# Recognition of a Bacillota NADH dehydrogenase by an antibody Fv

The target is an NADH dehydrogenase sequence from Bacillota, possibly a single domain of the protein, and the binder is an antibody Fv. All structures and binding outcomes here are in silico predictions from a model's view of the interface, not measurements.

Target: MKVSICIGSSCHLKGAKQIVEQLQSLVVGHNLKDQIELGGSFCMKNCVNGVSVTVDDKLFSVTPENAKSFFETEILKRIKDQES

Starting design: VH: EVQLLESGGGLVQPGGSLRLSCAASGFTIYDYVMSWVRQAPGKGLEWVSSIIDRGGSTYYADSVKGRFTISRDNSKNTLYLQMNSLRAEDTAVYYCARFNESDDDDDDDGDVWGQGTTVTVSS VL: QAVLTQPASLSASPGASASLTCTLRSGSHDFFYIYYWYQQKPGSPPQYLLRYLSDSRKQQGSGVPSRFSGSKDASANAGILLISGLQSEDEADYYCMITGELDDVFGGGTKLTVL

A model of the two together, with the target as the first chain:
């Protein structure tokens, strides 16, 4: 699973650093480093309502306040559904 | 053709005011992070201020906070820097810059800089 | 409170390579920061060269020769501009920049001399 977070100037100002730190902590805390490739990206021109984040090329808008809920619904649930 | 053209520099006394303009052509400034960067004589580059794309939030270096105001007029495609309470240490060439942070492959110019306008603050 | 440090000067021979470092004092290096590189010749504005986040996320400026390339040195927490096949016209000041949380930060610049 590939998760990319926008780290351009607009997204830094909207809290991209805090989102990265939260997602890194959640990946480590769920022991998922081998299953999740977390990385940065250039601006995706969709930063009006939050920080642009892609999960396997699907685009989301994430804020520091909803990053944990986003991880649980769009990342963790998908990984657990793929496990048999 | 993407171009930035600064104007409004000049000689001003300490405590005075100037308004710099940056006319943009070949692109829409609303879609980009627009910035002012200055360079004092014989010195390096110093970021001064930015206005972010679409949202229009503004940011300033600590050295200019409360004295300088960045703004834009989207109908004129023009960026501004209002400089008040000028000091000798504000003497520099002021550059207007478009920072492109997009993955868009069609934007082959990347970041774009103007030619600069000179501000001299002297008695 | 990011700080970028560049060596003040560097000399190299024509045809050689120059490796210009931009050392970042910050907590996170690997994918938080995009390193932007600019060339400035006397009496001219800065010219954009390239930006580098990773080998898969980088962009070369239009008209910038391929002998200019970017990279990162994770052990040194640094961005690197490599100029191979040095030519006399490469003699210039070189600046790095990153975007910070509340501001953009420039390095102090490196004067490259081609002897």
């Amino acid at each position: 699973m590939k998760v990319s977070i926008c780290i351009g100037s607009s997204c830094h100002l909207k809290g991209a650093k805090q989102i990265v730190e939260q997602l890194q902590s959640l990946v480590v805390g769920h022991n998922l480093k081998d299953q999740i490739e977390l990385g940065g990206s250039f601006c995706m021109k969709n930063c009006v309502n939050g920080v642009s984040v892609t999960v396997d090329d699907k685009l989301f808008s994430v804020t520091p306040e909803n990053a944990k809920s986003f991880f649980e619904t769009e990342i963790l649930k998908r990984i657990k559904d793929q496990e048999s | 053709e993407v171009q930035l053209l600064e104007s409004g520099g000049g000689l001003v006394q300490p405590g005075g005011s100037l308004r710099l303009s940056c006319a943009a052509s070949g692109f829409t400034i609303y879609d980009y992070v627009m910035s002012w960067v200055r360079q004092a004589p014989g010195k390096g580059l110093e970021w001064v201020s930015s206005i972010i794309d679409r949202g229009g939030s503004t940011y300033y270096a600590d050295s200019v906070k409360g004295r300088f105001t960045i703004s834009r007029d989207n109908s004129k495609n023009t960026l501004y820097l209002q400089m008040n309470s000028l000091r000798a240490e504000d003497t520099a060439v002021y550059y207007c810059a478009r920072f492109n942070e997009s993955d868009d492959d069609d934007d082959d110019d990347g970041d774009v800089w103007g030619q600069g306008t000179t501000v001299t603050v002297s008695s | 409170q990011a700080v970028l440090t560049q060596p003040a000067s560097l000399s190299a021979s024509p045809g050689a390579s120059a490796s210009l470092t931009c050392t970042l004092r910050s907590g996170s290096h690997d994918f938080f920061y995009i390193y932007y590189w600019y060339q400035q010749k006397p009496g001219s504005p800065p010219q954009y060269l390239l930006r580098y986040l990773s080998d898969s996320r980088k962009q070369q400026g239009s008209g910038v020769p391929s002998r200019f390339s970017g990279s990162k040195d994770a052990s040194a927490n640094a961005g690197i501009l490599l100029i191979s096949g040095l030519q006399s016209e490469d003699e210039a000041d070189y600046y790095c920049m990153i975007t910070g949380e509340l501001d953009d930060v420039f390095g102090g610049g490196t004067k490259l001399t081609v002897l």

Binder residues carry the prefix H: (heavy chain) or L: (light chain), and target residues have none. Numbering is sequential along each chain.

The starting design sets CDR-H3 against two target loops. H:Glu101 reaches Gly8, Ser9 and Cys43, while H:Asp103 meets Phe42 and Cys43. From CDR-H2, H:Asp53 hydrogen-bonds to Ser10 and H:Tyr59 rests on Leu13. The light chain gathers L:Ile34, L:Arg51 and L:Leu53 around Phe42 and lays L:Phe31 and L:Phe32 against helical Val20. Each step mutates the best design so far, called the template, and is compared with it.

Step 1. H:Glu101Arg/L:Thr99Arg replaces a glutamate that hydrogen-bonds to Ser9 and Cys43, and a CDR-L3 threonine lying against Ser9. This variant is predicted to bind far less tightly than the template. No reliable pose emerges, but two long cations may fit poorly where an acid and a small side chain meet the same serine.

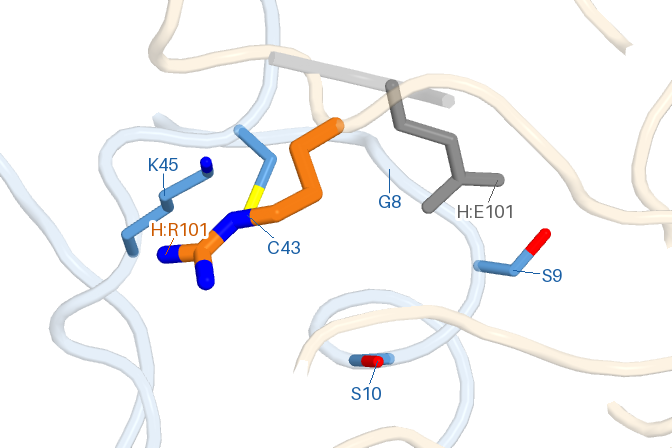
H:Glu101Arg overlaid on the template's pose near Gly8, Ser9 and Cys43, with the old side chain gray, the new one orange and target residues blue. Only one of the repeated predictions is pictured each time, with dashes for its possible hydrogen bonds; the text goes by what most predictions agree on, which may be fewer bonds.

Step 2. L:Phe32Ala/L:Gly100Tyr alters a CDR-L1 ring resting on Lys17 and Val20 and a CDR-L3 glycine that grazes His12. The variant is expected to lose affinity. Its placement is uncertain, and either lost nonpolar surface or crowding by tyrosine could be responsible.

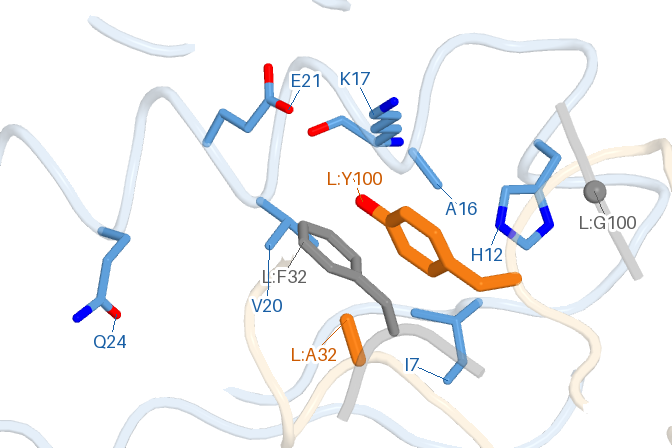
L:Phe32Ala/L:Gly100Tyr with His12, Lys17 and Val20.

Step 3. H:Val33Tyr/H:Glu101Phe changes a CDR-H1 valine at the edge of Ser10 and the glutamate bonded to Ser9. The pair is expected to lower affinity sharply. The model settles on no pose, though phenylalanine's side chain cannot accept hydrogen bonds as a carboxylate does, which is one plausible cost.

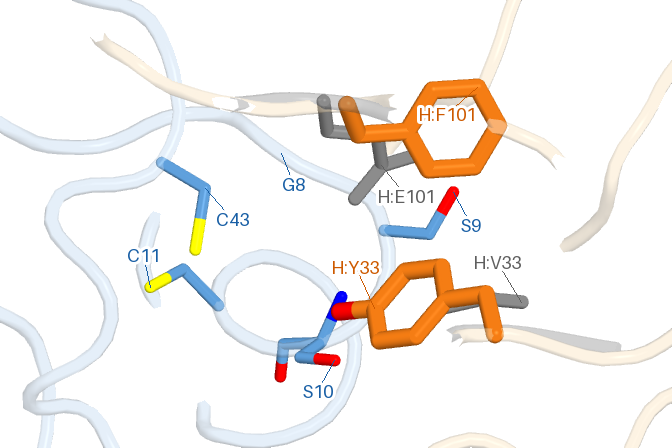
H:Val33Tyr/H:Glu101Phe overlaid on the template's pose near Ser9, Ser10 and Cys43.

Step 4. H:Glu101His/H:Asp103Leu replaces both CDR-H3 residues whose backbones hydrogen-bond to that of Cys43. Against the template, its predicted binding is judged far worse. The geometry is unresolved. Backbone bonds need no particular side chain in principle, but these acids may help position the loop that makes them.

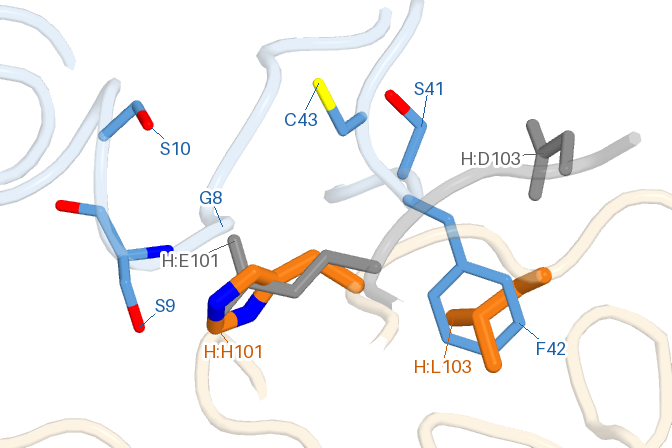
H:Glu101His/H:Asp103Leu overlaid on the template's pose near Ser9, Phe42 and Cys43.

Step 5. L:Tyr33Trp/L:Leu53Val enlarges a ring that brushes Ile7 and shortens a CDR-L2 leucine spanning Ile7, Gly40, Ser41 and Phe42. According to the model, this likely diminishes binding. New contacts cannot be assigned, although valine may fall short of the surface that leucine covers.

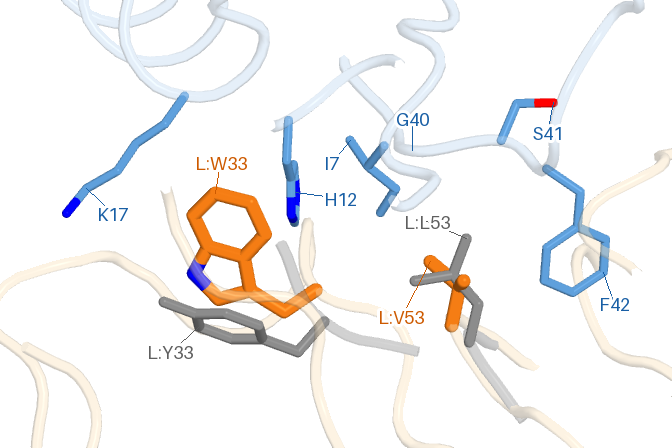
L:Tyr33Trp/L:Leu53Val with Ile7, Gly40, Ser41 and Phe42.

Step 6. L:Phe31Tyr/L:Phe32Thr changes neighboring rings, the first on Val20, Gly39 and Gly40, the second on Lys17 and Val20. The result is predicted to be a looser binder than the template. No dependable pose is available, but added polarity and reduced bulk may suit the Val20 patch poorly.

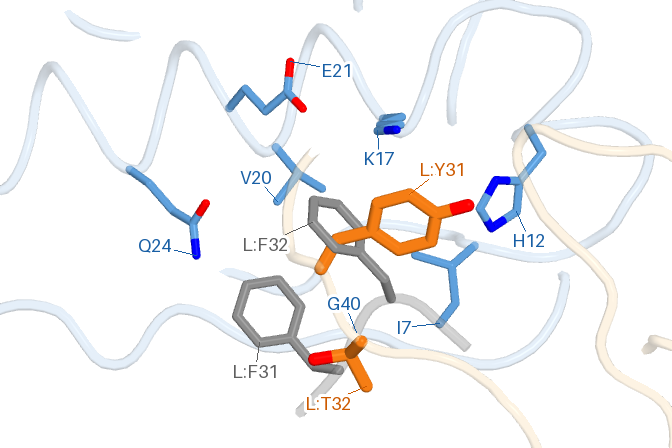
L:Phe31Tyr/L:Phe32Thr overlaid on the template's pose near Lys17, Val20 and Gly40.

Step 7. H:Asp53Ser/H:Glu101Val replaces the acids that hydrogen-bond to Ser10 and Ser9, respectively. In the model, this variant binds far less tightly. It cannot be placed with confidence, and the loss of carboxylate partners for the adjacent serines is a possible cause.

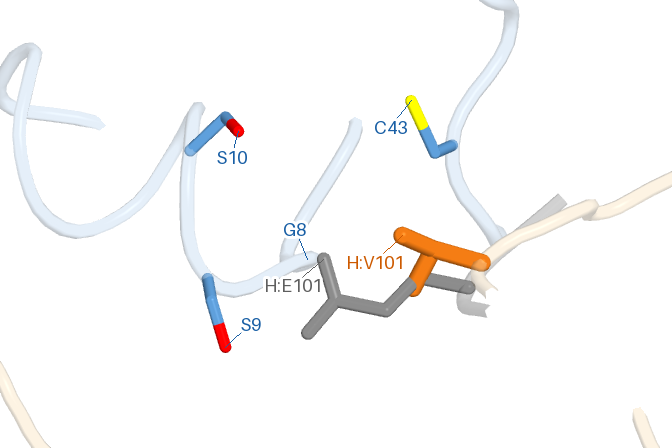
H:Glu101Val overlaid on the template's pose near Gly8, Ser9, Ser10 and Cys43.

Step 8. H:Asp103Phe/L:Arg51Trp puts aromatic rings in place of a CDR-H3 aspartate and a framework arginine, both in contact with Phe42. The variant is predicted to lose much affinity. Without a trustworthy pose, crowding around an already enclosed Phe42 remains a conjecture.

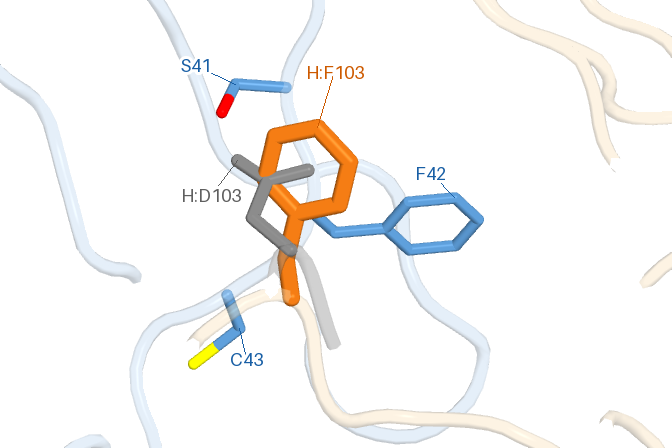
H:Asp103Phe with Ser41, Phe42 and Cys43.

Step 9. H:Ile52Leu/L:Leu102Ser alters two residues that skim Leu13, the first also skimming Ser10. The pair is expected to leave affinity about intact, and the template is kept. H:Leu52 rests on Leu13 and Lys14, L:Ser102 stays marginal, and L:Glu101 gains a salt bridge to Lys17. These added contacts bring no evident benefit.

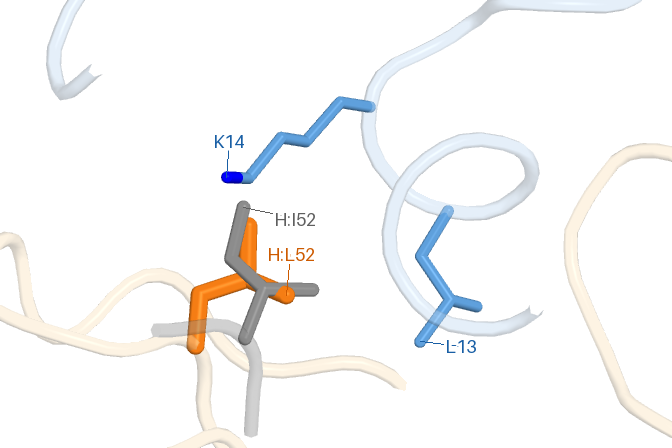
H:Ile52Leu near Leu13 and Lys14, with the template overlaid on the variant's pose.

Step 10. L:Phe32Ile/L:Leu102Phe changes the ring on Lys17 and Val20 and the CDR-L3 leucine at the fringe of Leu13. Its computed binding is judged far better, and it becomes the template. L:Ile32 lies against Ile7 and Gly39, while L:Phe102 covers Leu13, Gly15 and Gln18. Elsewhere, H:Val33 reaches Leu13, the backbone of L:Asp103 bonds to His12, L:Thr99 trades its Ser9 contact for a hydrogen bond to the Ile7 backbone, and L:Leu53 leaves Ile7. The new ring probably exploits the open surface at Gly15, though either mutation could drive the wider adjustment.

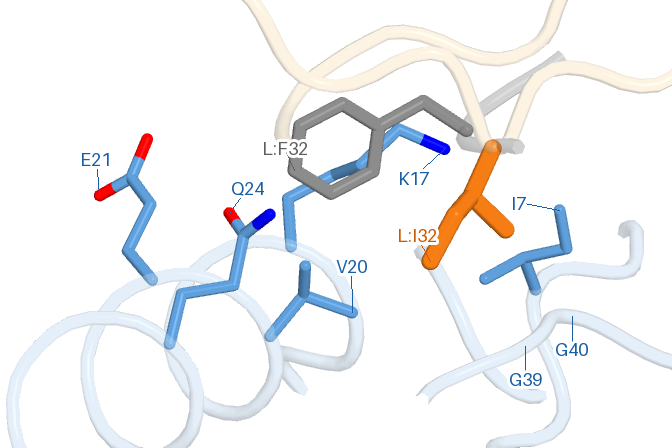
L:Phe32Ile with Ile7, Lys17, Val20 and Gly39.

Step 11. H:Glu101Tyr/L:Tyr33Phe replaces the glutamate still bonded to Ser9 and Cys43 and removes the hydroxyl from a ring now against Lys17. The model indicates that this likely diminishes binding greatly. No firm pose results, but the outcome echoes every earlier removal of this carboxylate.

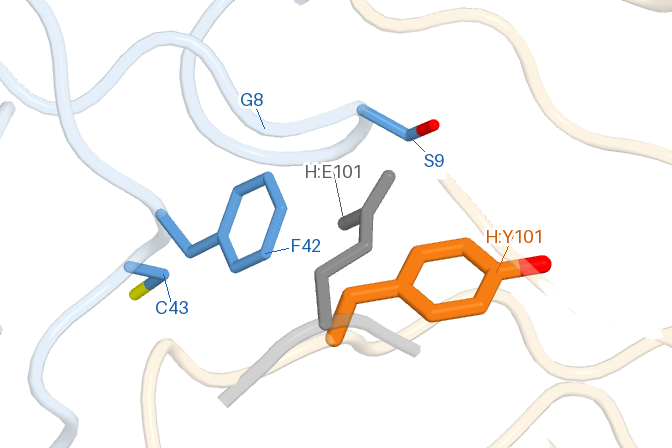
H:Glu101Tyr with Gly8, Ser9, Phe42 and Cys43.

Step 12. H:Glu101Asp/L:Ile32Leu shortens that same acid and shifts the branch point of the side chain on Ile7 and Gly39. The result is a tighter predicted binder and becomes the template. H:Asp101 keeps the bonds to the Ser9 and Cys43 backbones, though not to the serine hydroxyl in this pose. The backbone of L:Leu32 bonds to Lys17, and L:Leu53 regains Ile7. A shorter acid may preserve the useful chemistry with less flexibility, but its effect cannot be separated from leucine's.

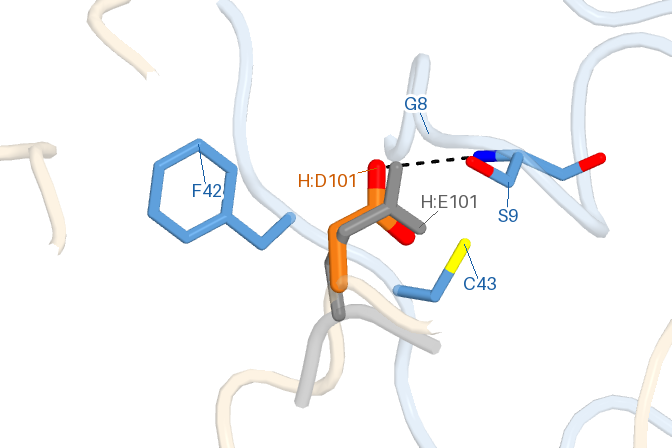
H:Glu101Asp with Gly8, Ser9, Phe42 and Cys43.

Step 13. L:Arg57Gln/L:Thr99Ser changes a CDR-L2 arginine on Ser41 and a threonine that now touches His12 and bonds through its backbone to Lys17. The variant is expected to lose a great deal of affinity. Yet L:Gln57 meets Ser41 and Phe42, L:Ser99 keeps His12 and hydrogen-bonds to Ser9, and H:Asp104 gains a salt bridge to Lys45. The contacts do not explain so large a loss.

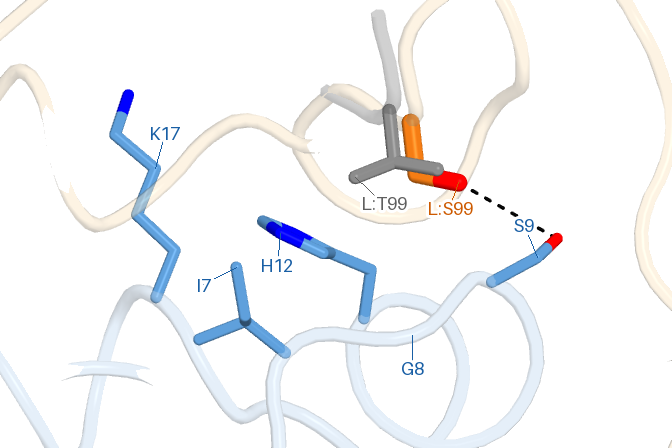
L:Thr99Ser with Ile7, Ser9, His12 and Lys17.

Step 14. H:Asn100Tyr/L:Phe102Tyr replaces a CDR-H3 asparagine with no lasting target contact and the ring on Leu13 and Gly15. The pair is expected to raise affinity and is carried into the template. H:Tyr100 only grazes Ser9, L:Tyr102 retains the ring's contacts, and L:Arg57 reaches Phe42. These modest changes leave the cause unclear, although H:Tyr100 might steady its loop.

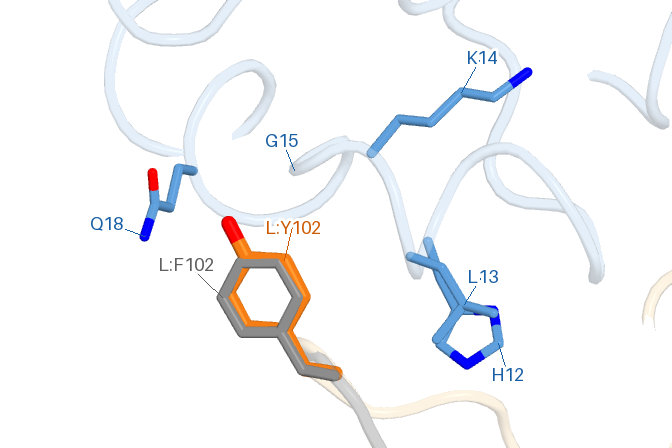
L:Phe102Tyr with Leu13, Gly15 and Gln18.

Step 15. H:Arg54Gln/H:Ser102Ile alters two residues in glancing contact, the arginine with Val48 and the serine with Phe42 and Cys43. Modelled binding is judged far worse than the template's. H:Gln54 stays marginal and H:Ile102 lies along Cys43, Met44 and Lys45. H:Asp101 gains packing against Ser9 and L:Tyr102 bonds to Gln18, but H:Asp53 loses its bond to Ser10. That loss, or strain from a branched residue between the two CDR-H3 acids, may outweigh the added contact.

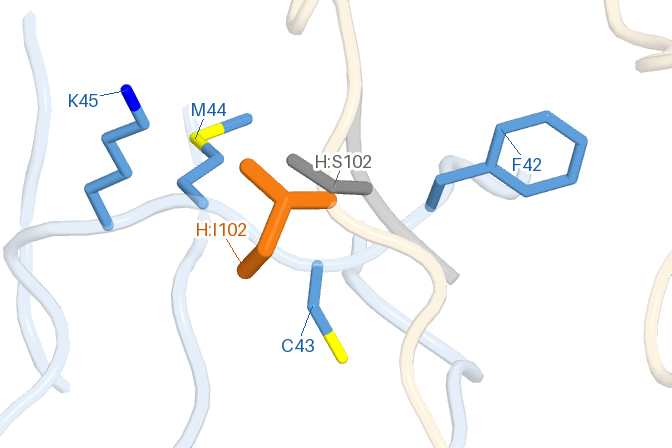
H:Ser102Ile with Phe42, Cys43, Met44 and Lys45.

Step 16. H:Arg54Lys/L:Phe31Tyr exchanges the cation near Val48 and adds a hydroxyl to a ring now resting on Leu38. By the model's account, this likely has little effect on binding, and the template stands. Neither new residue keeps a stable target contact, which suggests that both positions are peripheral in this template.

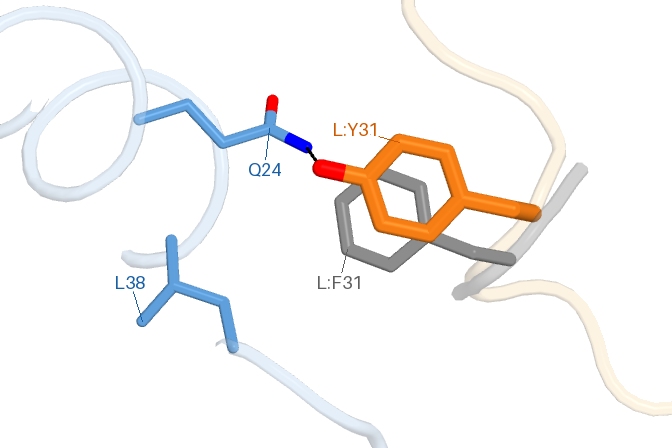
L:Phe31Tyr with Gln24 and Leu38.

Step 17. H:Asp101Ile/H:Asp103Gly replaces two aspartates that touch Phe42 and pair with the Cys43 backbone, the first now also bonded to both the backbone and hydroxyl of Ser9. The result is predicted to be a far looser binder. Its pose is undetermined, but isoleucine offers Ser9 no polar side chain, and glycine may slacken the loop.

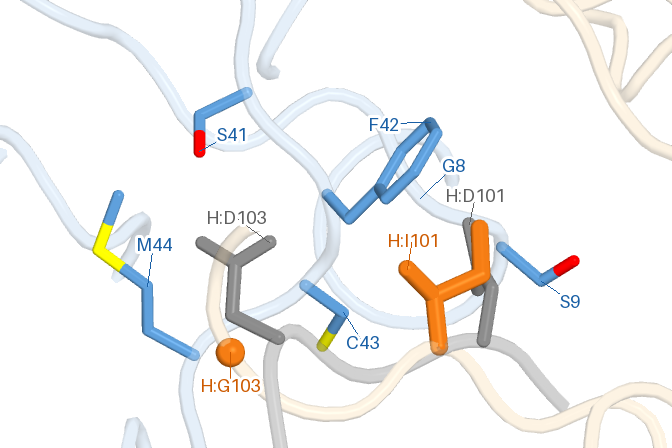
H:Asp101Ile/H:Asp103Gly with Gly8, Ser9, Phe42 and Cys43.

The highest-ranked design is the template from step 14. It differs from the start by H:Asn100Tyr/H:Glu101Asp/L:Phe32Leu/L:Leu102Tyr and is predicted to bind far better, with a confidently modelled interface.

Final design: VH: EVQLLESGGGLVQPGGSLRLSCAASGFTIYDYVMSWVRQAPGKGLEWVSSIIDRGGSTYYADSVKGRFTISRDNSKNTLYLQMNSLRAEDTAVYYCARFYDSDDDDDDDGDVWGQGTTVTVSS VL: QAVLTQPASLSASPGASASLTCTLRSGSHDFLYIYYWYQQKPGSPPQYLLRYLSDSRKQQGSGVPSRFSGSKDASANAGILLISGLQSEDEADYYCMITGEYDDVFGGGTKLTVL

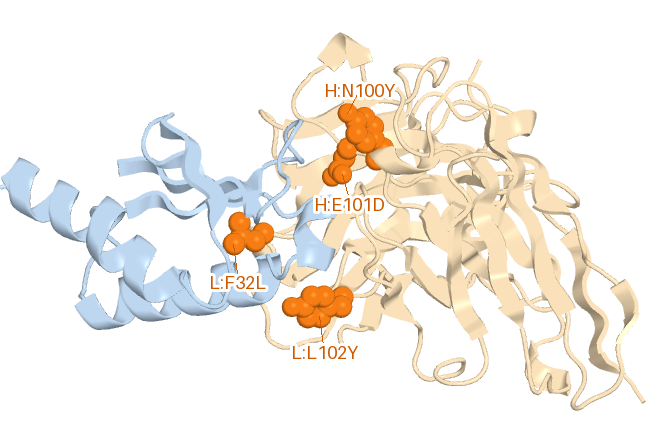
The final complex, with the target pale blue, the binder pale orange and the side chains that differ from the start as orange spheres.

Because every step pairs two mutations, preferences at single positions are inferences. Above all, the predictions favor a carboxylate at H:101, facing Gly8 and Ser9, with aspartate in the best design. Together with H:Asp103, this residue also pairs with the Cys43 backbone, while H:Asp53 holds Ser10.

Around this polar center, the predictions favor well-fitted nonpolar contact: leucine or isoleucine at L:32 near Gly39, an aromatic ring at L:102 over Leu13 and Gly15, and retention of L:Ile34, L:Arg51, L:Leu53 and L:Arg57 around Phe42. They also favor keeping L:Thr99 beside Ile7 and His12. Conservative changes at H:54 and L:31 appear tolerated.

The predictions disfavor every non-acidic residue tried at H:101, and variants that replace H:Asp103, put a small side chain at L:32 or put isoleucine at H:102. Extra contacts, even salt bridges, do not by themselves signal tighter predicted binding.